Substitutions in a nanobody against flagellar protein FliS

The target was flagellar protein FliS from a Planctomycetaceae bacterium.

Target sequence: MKAHLKYQQNAIQSWMRIDMLLYIYDKTVQYTQTGIQLIESGRTQELPMARLQLQKAIVVITDGLDQDGGELPMNIRRLCLFILDLIRGESATDWKTALELLTELREGFQSIEQEARELECRGVIRGLDPVRG

Starting nanobody, numbered sequentially along the chain: QVQLVESGGGLVQAGGSLRLSCGASGTIFNVLGTGWYRQASGKQRELVASINLFGATKYADSVKGRFTISRDNAKNTVYLQMNSLKPEDTAVYYCKALILDDDTARHYWGQGTQVTVSS

Co-folded model of the target and the binder:
């Protein structure tokens, strides 16, 4: 594959991953908050649907990780597997731990999105909207 | 088993500086996030500064511009540079880290280091 074609493919994939991951992380936080509310209100019969939605979103995150991307993607994958274990039960404490972890991941990706948009505005990468200052 | 160890605390006069260090023993200090917290006598523990797994930092309003959190991955150490210290900064300072240990993620706390700022 010629170098400029590989570069264009990587830029497109990076844009789609960032935008899609931010949306998915927002959803994981929302689904986890829903699960906590169901547990604390005693509506645990409704928890399996919230768990399934959360599980599907976490799988999307892990499937989108670059397995050759070094320590950061590997650590995100390991964290996601731990979160999947936390949400298997009905422990409000475990679900709150999952919420804390997913919130940290979302905040981290938000900082990357801002940096990536600034790089796009400077012409370093393509496929992202410019950051409004 | 991971243990967090703080160092660098002590007595300093107002306007002075201290540098706190937090290192992990027994394992590689590979974290999703690290934070410094402090607890003054009779008060609740509060966040002072944090750095996430992507390197983004947060600071309490009371320390912005005076404190700097940083990480040295080669030494598995997180630092808190504290400049322009005030008597209200007097507290026990704790390191908190989210650490991956095989296939579990856990928060660990250090034992704390005393910082005393005299007027």

All structures and binding outcomes here were predicted by computer, not measured.

The first step was L100->P + D103->G in the binder's CDR3, where L100 lay against target R78 and D103 grazed target F82. Predicted affinity was lower, and the starting design remained the template. The variant could not be placed reliably on the target. Proline restricts a backbone and glycine loosens it, so either may have disturbed the loop.

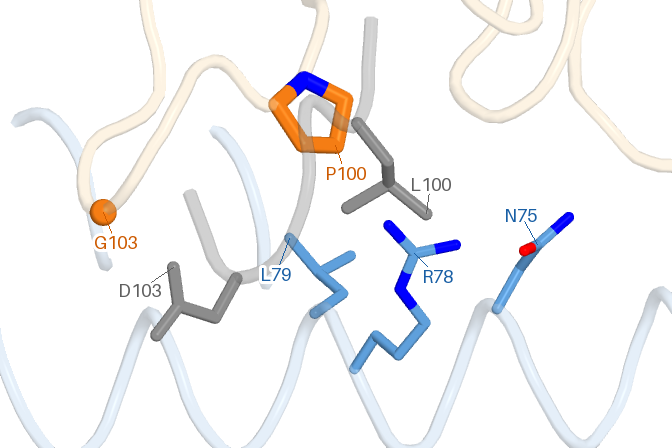
L100->P + D103->G overlaid on the template's pose near target N75, R78 and L79, with old side chains gray, new ones orange and target residues blue. Only one of the repeated predictions is pictured each time, with dashes for its possible hydrogen bonds; only those that persist from model to model count as bonds in the text.

Next came F54->T + L98->I. In CDR2, F54 sat among target L72, I76, G108, F109 and I112, while L98 in CDR3 touched target L101. The pair gave much lower predicted affinity and no dependable model of the complex. Small, polar threonine probably covered the hydrophobic patch poorly, although isoleucine's different branching may also have mattered.

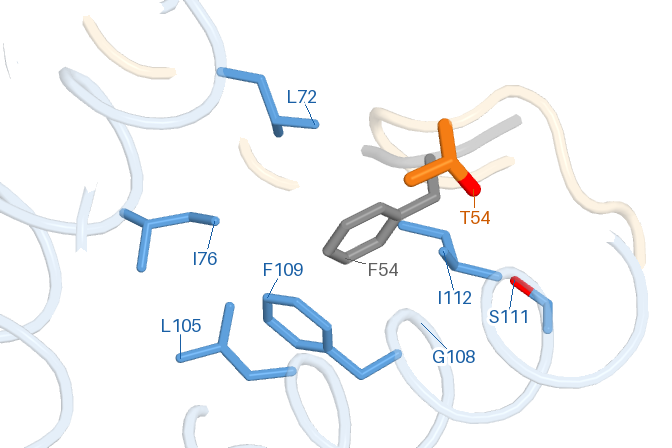
F54->T overlaid on the template's pose, with target L72, I76, G108, F109 and I112.

The substitution H107->L changed a CDR3 histidine that only brushed target E100 and E104. Predicted affinity was higher, and this became the template. The leucine rested against both glutamates, plausibly because their side chains offer nonpolar carbon beneath the charged tips. Elsewhere, binder K96 gained a salt bridge to target E104, binder N52 reached target G108, and binder A105 took over from L98 against target L101.

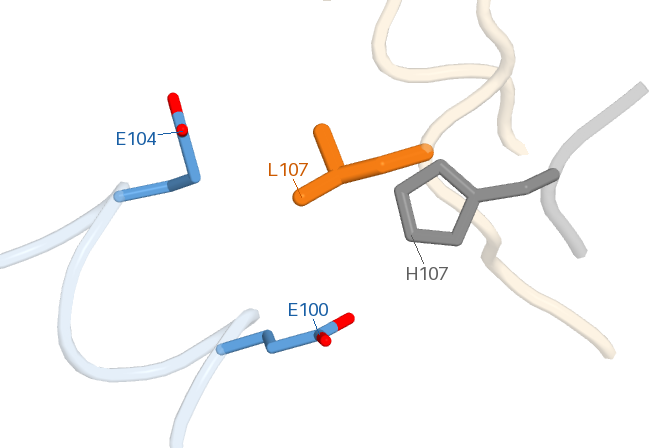
H107->L beside target E100 and E104.

In F54->L + T104->N, the residues replaced were the ring in the hydrophobic patch and a CDR3 threonine on target F82. Predicted affinity was essentially unchanged, so the template was kept. Leucine retained the ring's partners except target I76, and asparagine still met target F82. The patch apparently accepted a sizeable aliphatic side chain in place of an aromatic one.

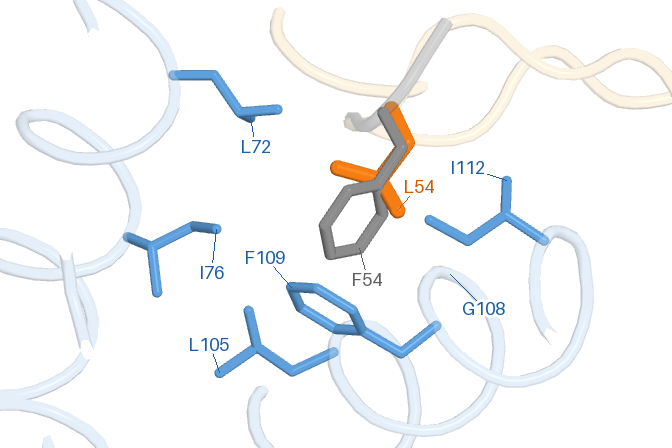
F54->L among target L72, I76, G108, F109 and I112.

The following step, L53->P + L100->P, replaced a CDR2 leucine touching target L72 and the CDR3 leucine touching target N75 and R78. The result was far lower predicted affinity. The nanobody shifted, with its P53 on target L79 and its P100 on target R78. Binder N52 lost target G108 and its hydrogen bond to target S111, and binder T104 left target F82. The prolines may have reshaped their loops in ways that new contacts elsewhere could not offset.

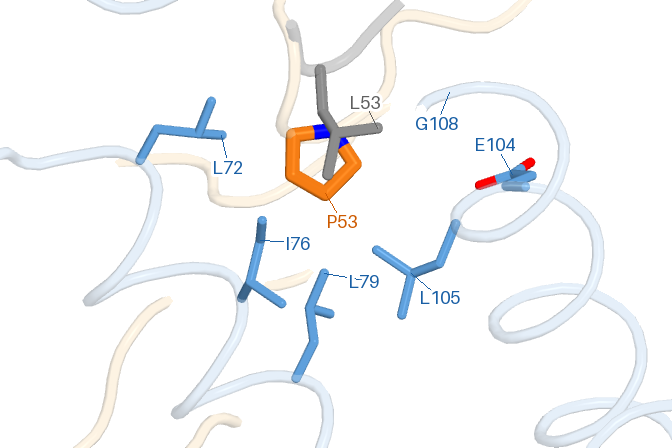
L53->P with target L72, I76 and L79.

With F54->R + L100->F, the changes fell on the ring beside target F109 and I112 and the leucine beside target N75 and R78. Predicted affinity dropped sharply, and the binding geometry was uncertain. Burying arginine's charge among nonpolar residues would be costly, though the bulkier residue at binder position 100 could have contributed.

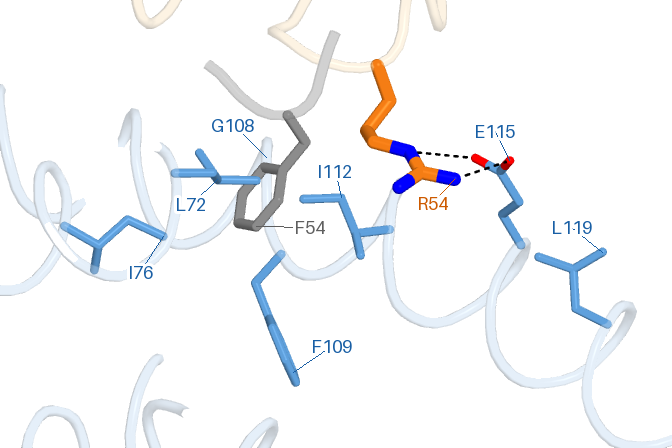
F54->R near target L72, I76, G108, F109 and I112.

L98->T altered a leucine that now made only glancing contact with target L79, L101 and E104. Predicted affinity came out lower. Threonine formed a hydrogen bond to target E104, but binder K96 lost its salt bridge to that residue, and binder L32 and N52 lost their packing on target N75 and G108, respectively. The leucine seemed to support the surrounding interface more than its own light contacts suggested.

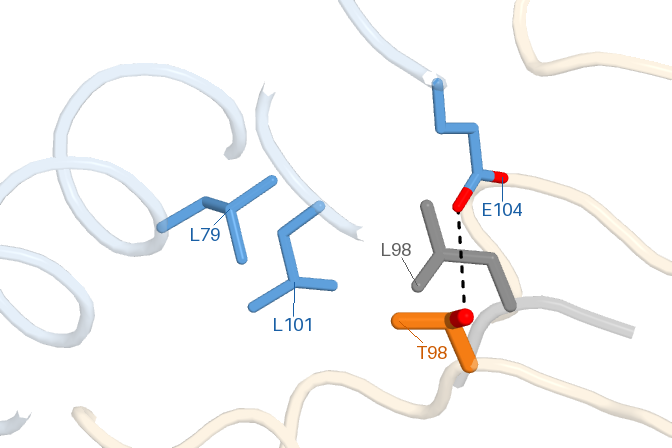
L98->T with target L79, L101 and E104.

D103->V + L107->A replaced the aspartate at the edge of target F82 and the leucine on target E100 and E104. This variant had much lower predicted affinity and no trustworthy placement. Alanine was probably too short to cover the glutamates, but the effect of removing the aspartate's charge could not be separated from this.

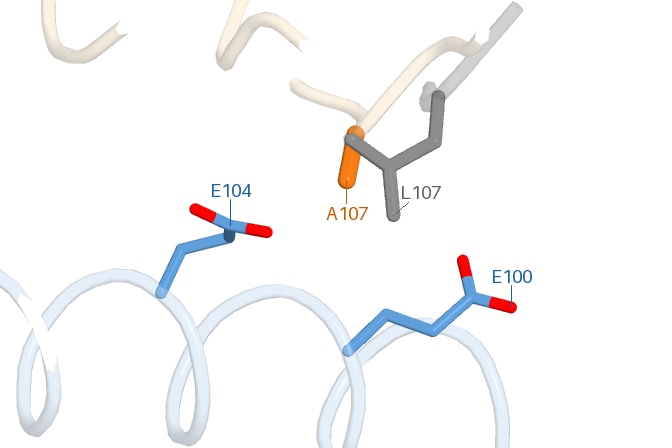
L107->A beside target E100 and E104.

Then came L53->I + L107->F, exchanging the leucine on target L72 and the leucine on target E100 and E104. Predicted affinity rose, and both substitutions entered the template. Each new residue kept the old partners, with binder I53 adding target I76 and binder F107 adding target L101. Binder L32 and L98 regained target L79 and L101, respectively, while binder F54 left target I76 and binder K96 switched from target E104 to E100. Fuller coverage of nonpolar helix surface was the likely benefit, though neither substitution was tested alone.

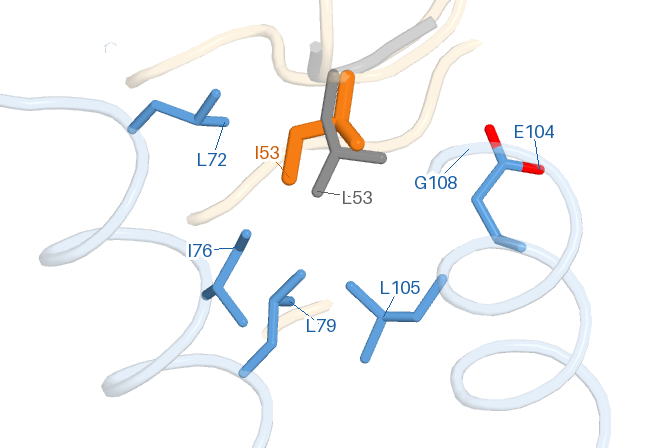
L53->I with target L72, I76, L79 and L105.

L32->K + L98->V involved a CDR1 leucine lying on target N75 and L79 and the CDR3 leucine on target L101. Far lower predicted affinity followed, without a reliable structure to explain it. Lysine may have brought charge too close to target L79, and the shorter valine may have fallen short of target L101.

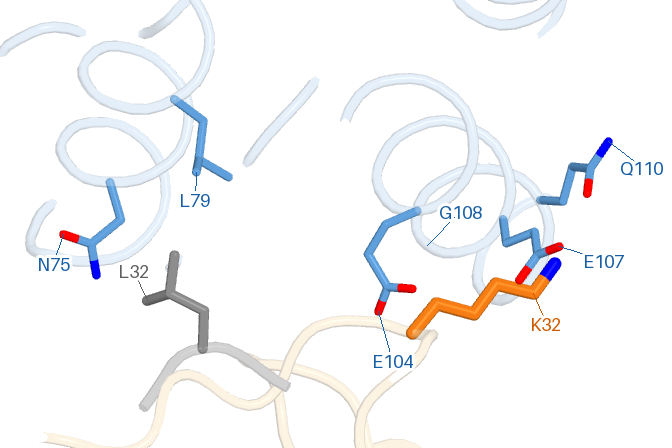
L32->K overlaid on the template's pose, with target N75, L79, E104 and E107.

In L98->D + F107->L, both original residues touched target L101, and the phenylalanine also covered target E100 and E104. Predicted affinity was much lower, and the new contacts could not be established. Leucine at binder position 107 had served in an earlier template, so aspartate was the likelier cause, putting negative charge near a target leucine and the glutamates.

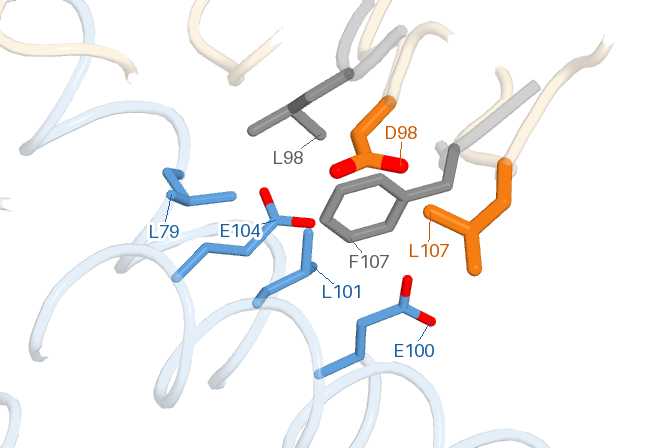
L98->D + F107->L near target L79, E100, L101 and E104.

I28->D + G33->A changed two CDR1 residues, neither in steady contact with the target. The pair gave higher predicted affinity and was carried forward. Binder D28 made no steady contact either, and A33 only skimmed target E104. Binder N30 gained a hydrogen bond to target R78, and binder N52 and I53 met target G108 and E104, respectively. Meanwhile, binder L32 left target L79 and binder K96 lost its salt bridge. The new residues' own contacts did not explain the gain, which may have come from a change in loop shape.

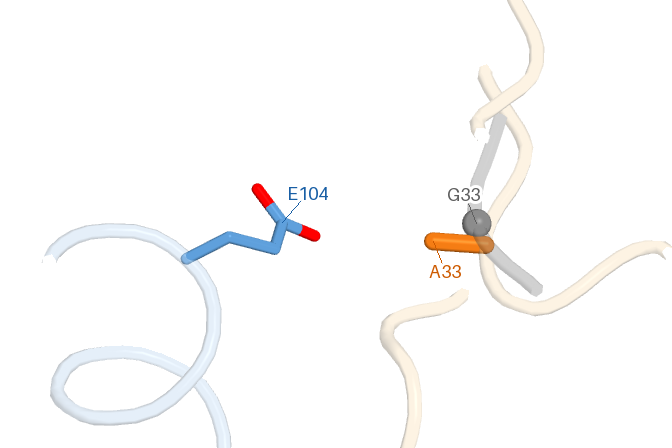
G33->A beside target E104.

L98->G + D102->S replaced the leucine on target L101 and a CDR3 aspartate in marginal contact with target R78. Predicted affinity fell far below the template's. Glycine made no lasting contact, while serine formed a backbone hydrogen bond to target R78 and binder N30 lost its bond to that arginine. Despite gains at binder L32, A33 and K96, the space left by the leucine probably weakened the packing.

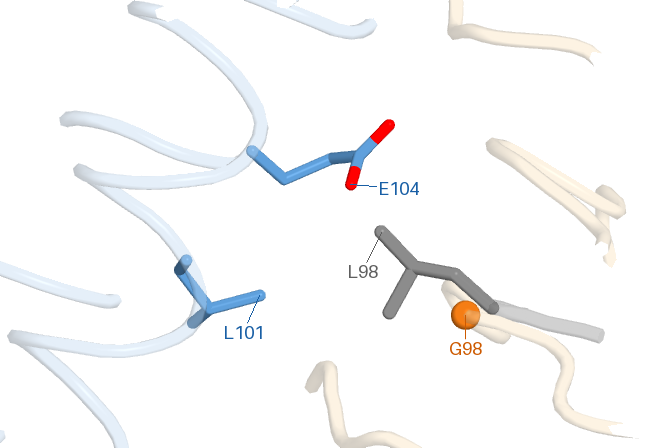
L98->G with target L101 and E104.

Another step combined N52->Q + L98->K. The CDR2 asparagine lay against target G108 and hydrogen-bonded to target S111, and the leucine contacted target L101. Predicted affinity was much lower, with no well-defined binding arrangement. Lysine probably suited the leucine's nonpolar site poorly, even with glutamates nearby, and the longer glutamine may have misaligned the hydrogen bond.

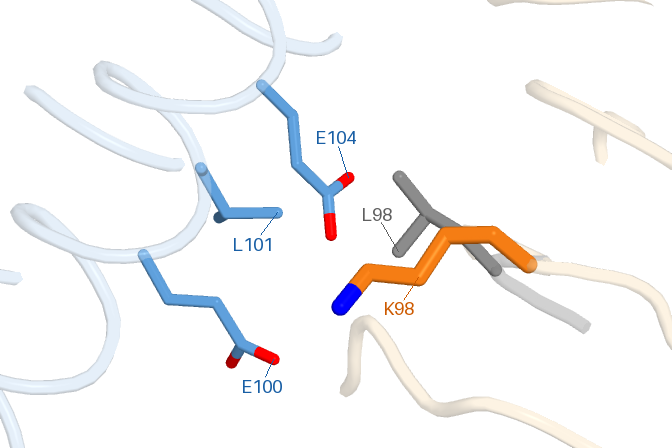
L98->K near target E100, L101 and E104.

T104->Q exchanged the threonine resting on target F82. Predicted affinity stayed about level, and the template was retained. Glutamine lay on the same ring, as asparagine had, suggesting that this contact depended little on the exact side chain.

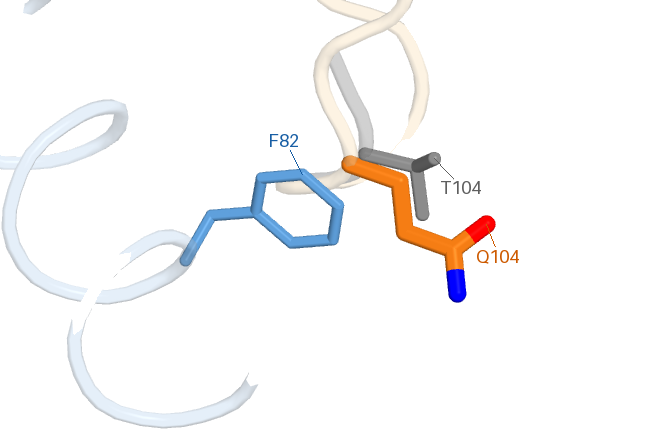
T104->Q beside target F82.

F107->K replaced the ring that covered target E100 and L101. It lowered predicted affinity. Lysine formed a salt bridge with target E100 but no longer packed against target L101, while binder L32 and F54 gained target L79 and L105, respectively. An ion pair competing with water was probably worth less than the lost nonpolar contact.

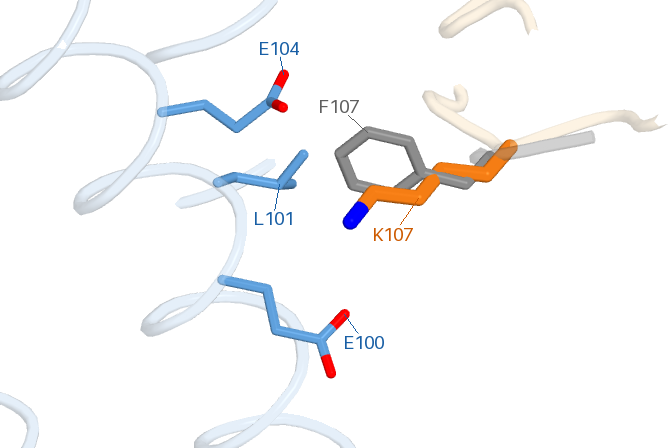
F107->K with target E100, L101 and E104.

The best design overall carried I28->D + G33->A + L53->I + H107->F. Its predicted affinity was much higher than that of the starting nanobody, and its interface was modelled with moderate confidence.

Final sequence: QVQLVESGGGLVQAGGSLRLSCGASGTDFNVLATGWYRQASGKQRELVASINIFGATKYADSVKGRFTISRDNAKNTVYLQMNSLKPEDTAVYYCKALILDDDTARFYWGQGTQVTVSS

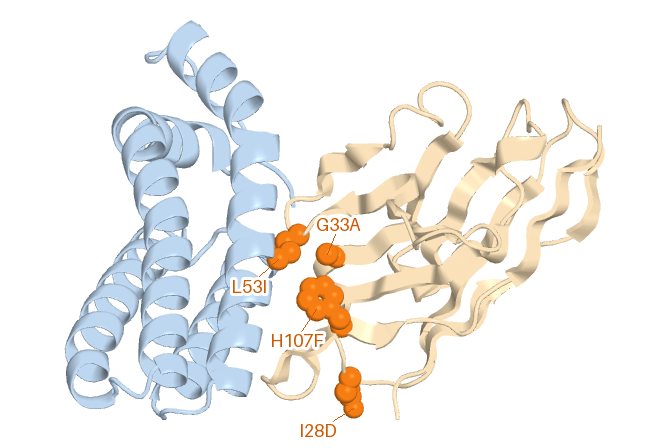
The final complex, with the target pale blue, the binder pale orange and side chains that differ from the start as orange spheres.

Overall, the predictions favored nonpolar coverage of the FliS helices. In the binder's CDR2, this meant isoleucine at 53, finally against target E104 and L105, and phenylalanine or leucine at 54 against target G108, F109 and I112. In CDR3, it meant leucine at 98 on target L101 and a large hydrophobic residue at 107, even beside target E100. Every variant that replaced binder L98 had lower predicted affinity, although only threonine was tested alone.

Around this core, the favored design kept binder L32 and L100 on target N75 and binder A105 on target F82 and L101. Polar links ran from binder N30 to target E71 and R78, from binder N52 to target S111, and from binder D103 to target R78, while binder position 104 tolerated several neutral polar side chains. The predictions argued against trading nonpolar side chains for a hydrogen bond at binder position 98 or a salt bridge at 107. Less certainly, because the substitutions came in pairs, they disfavored proline at 53 or 100, charge at 32, 54 or 98, and small side chains at 54 or 107.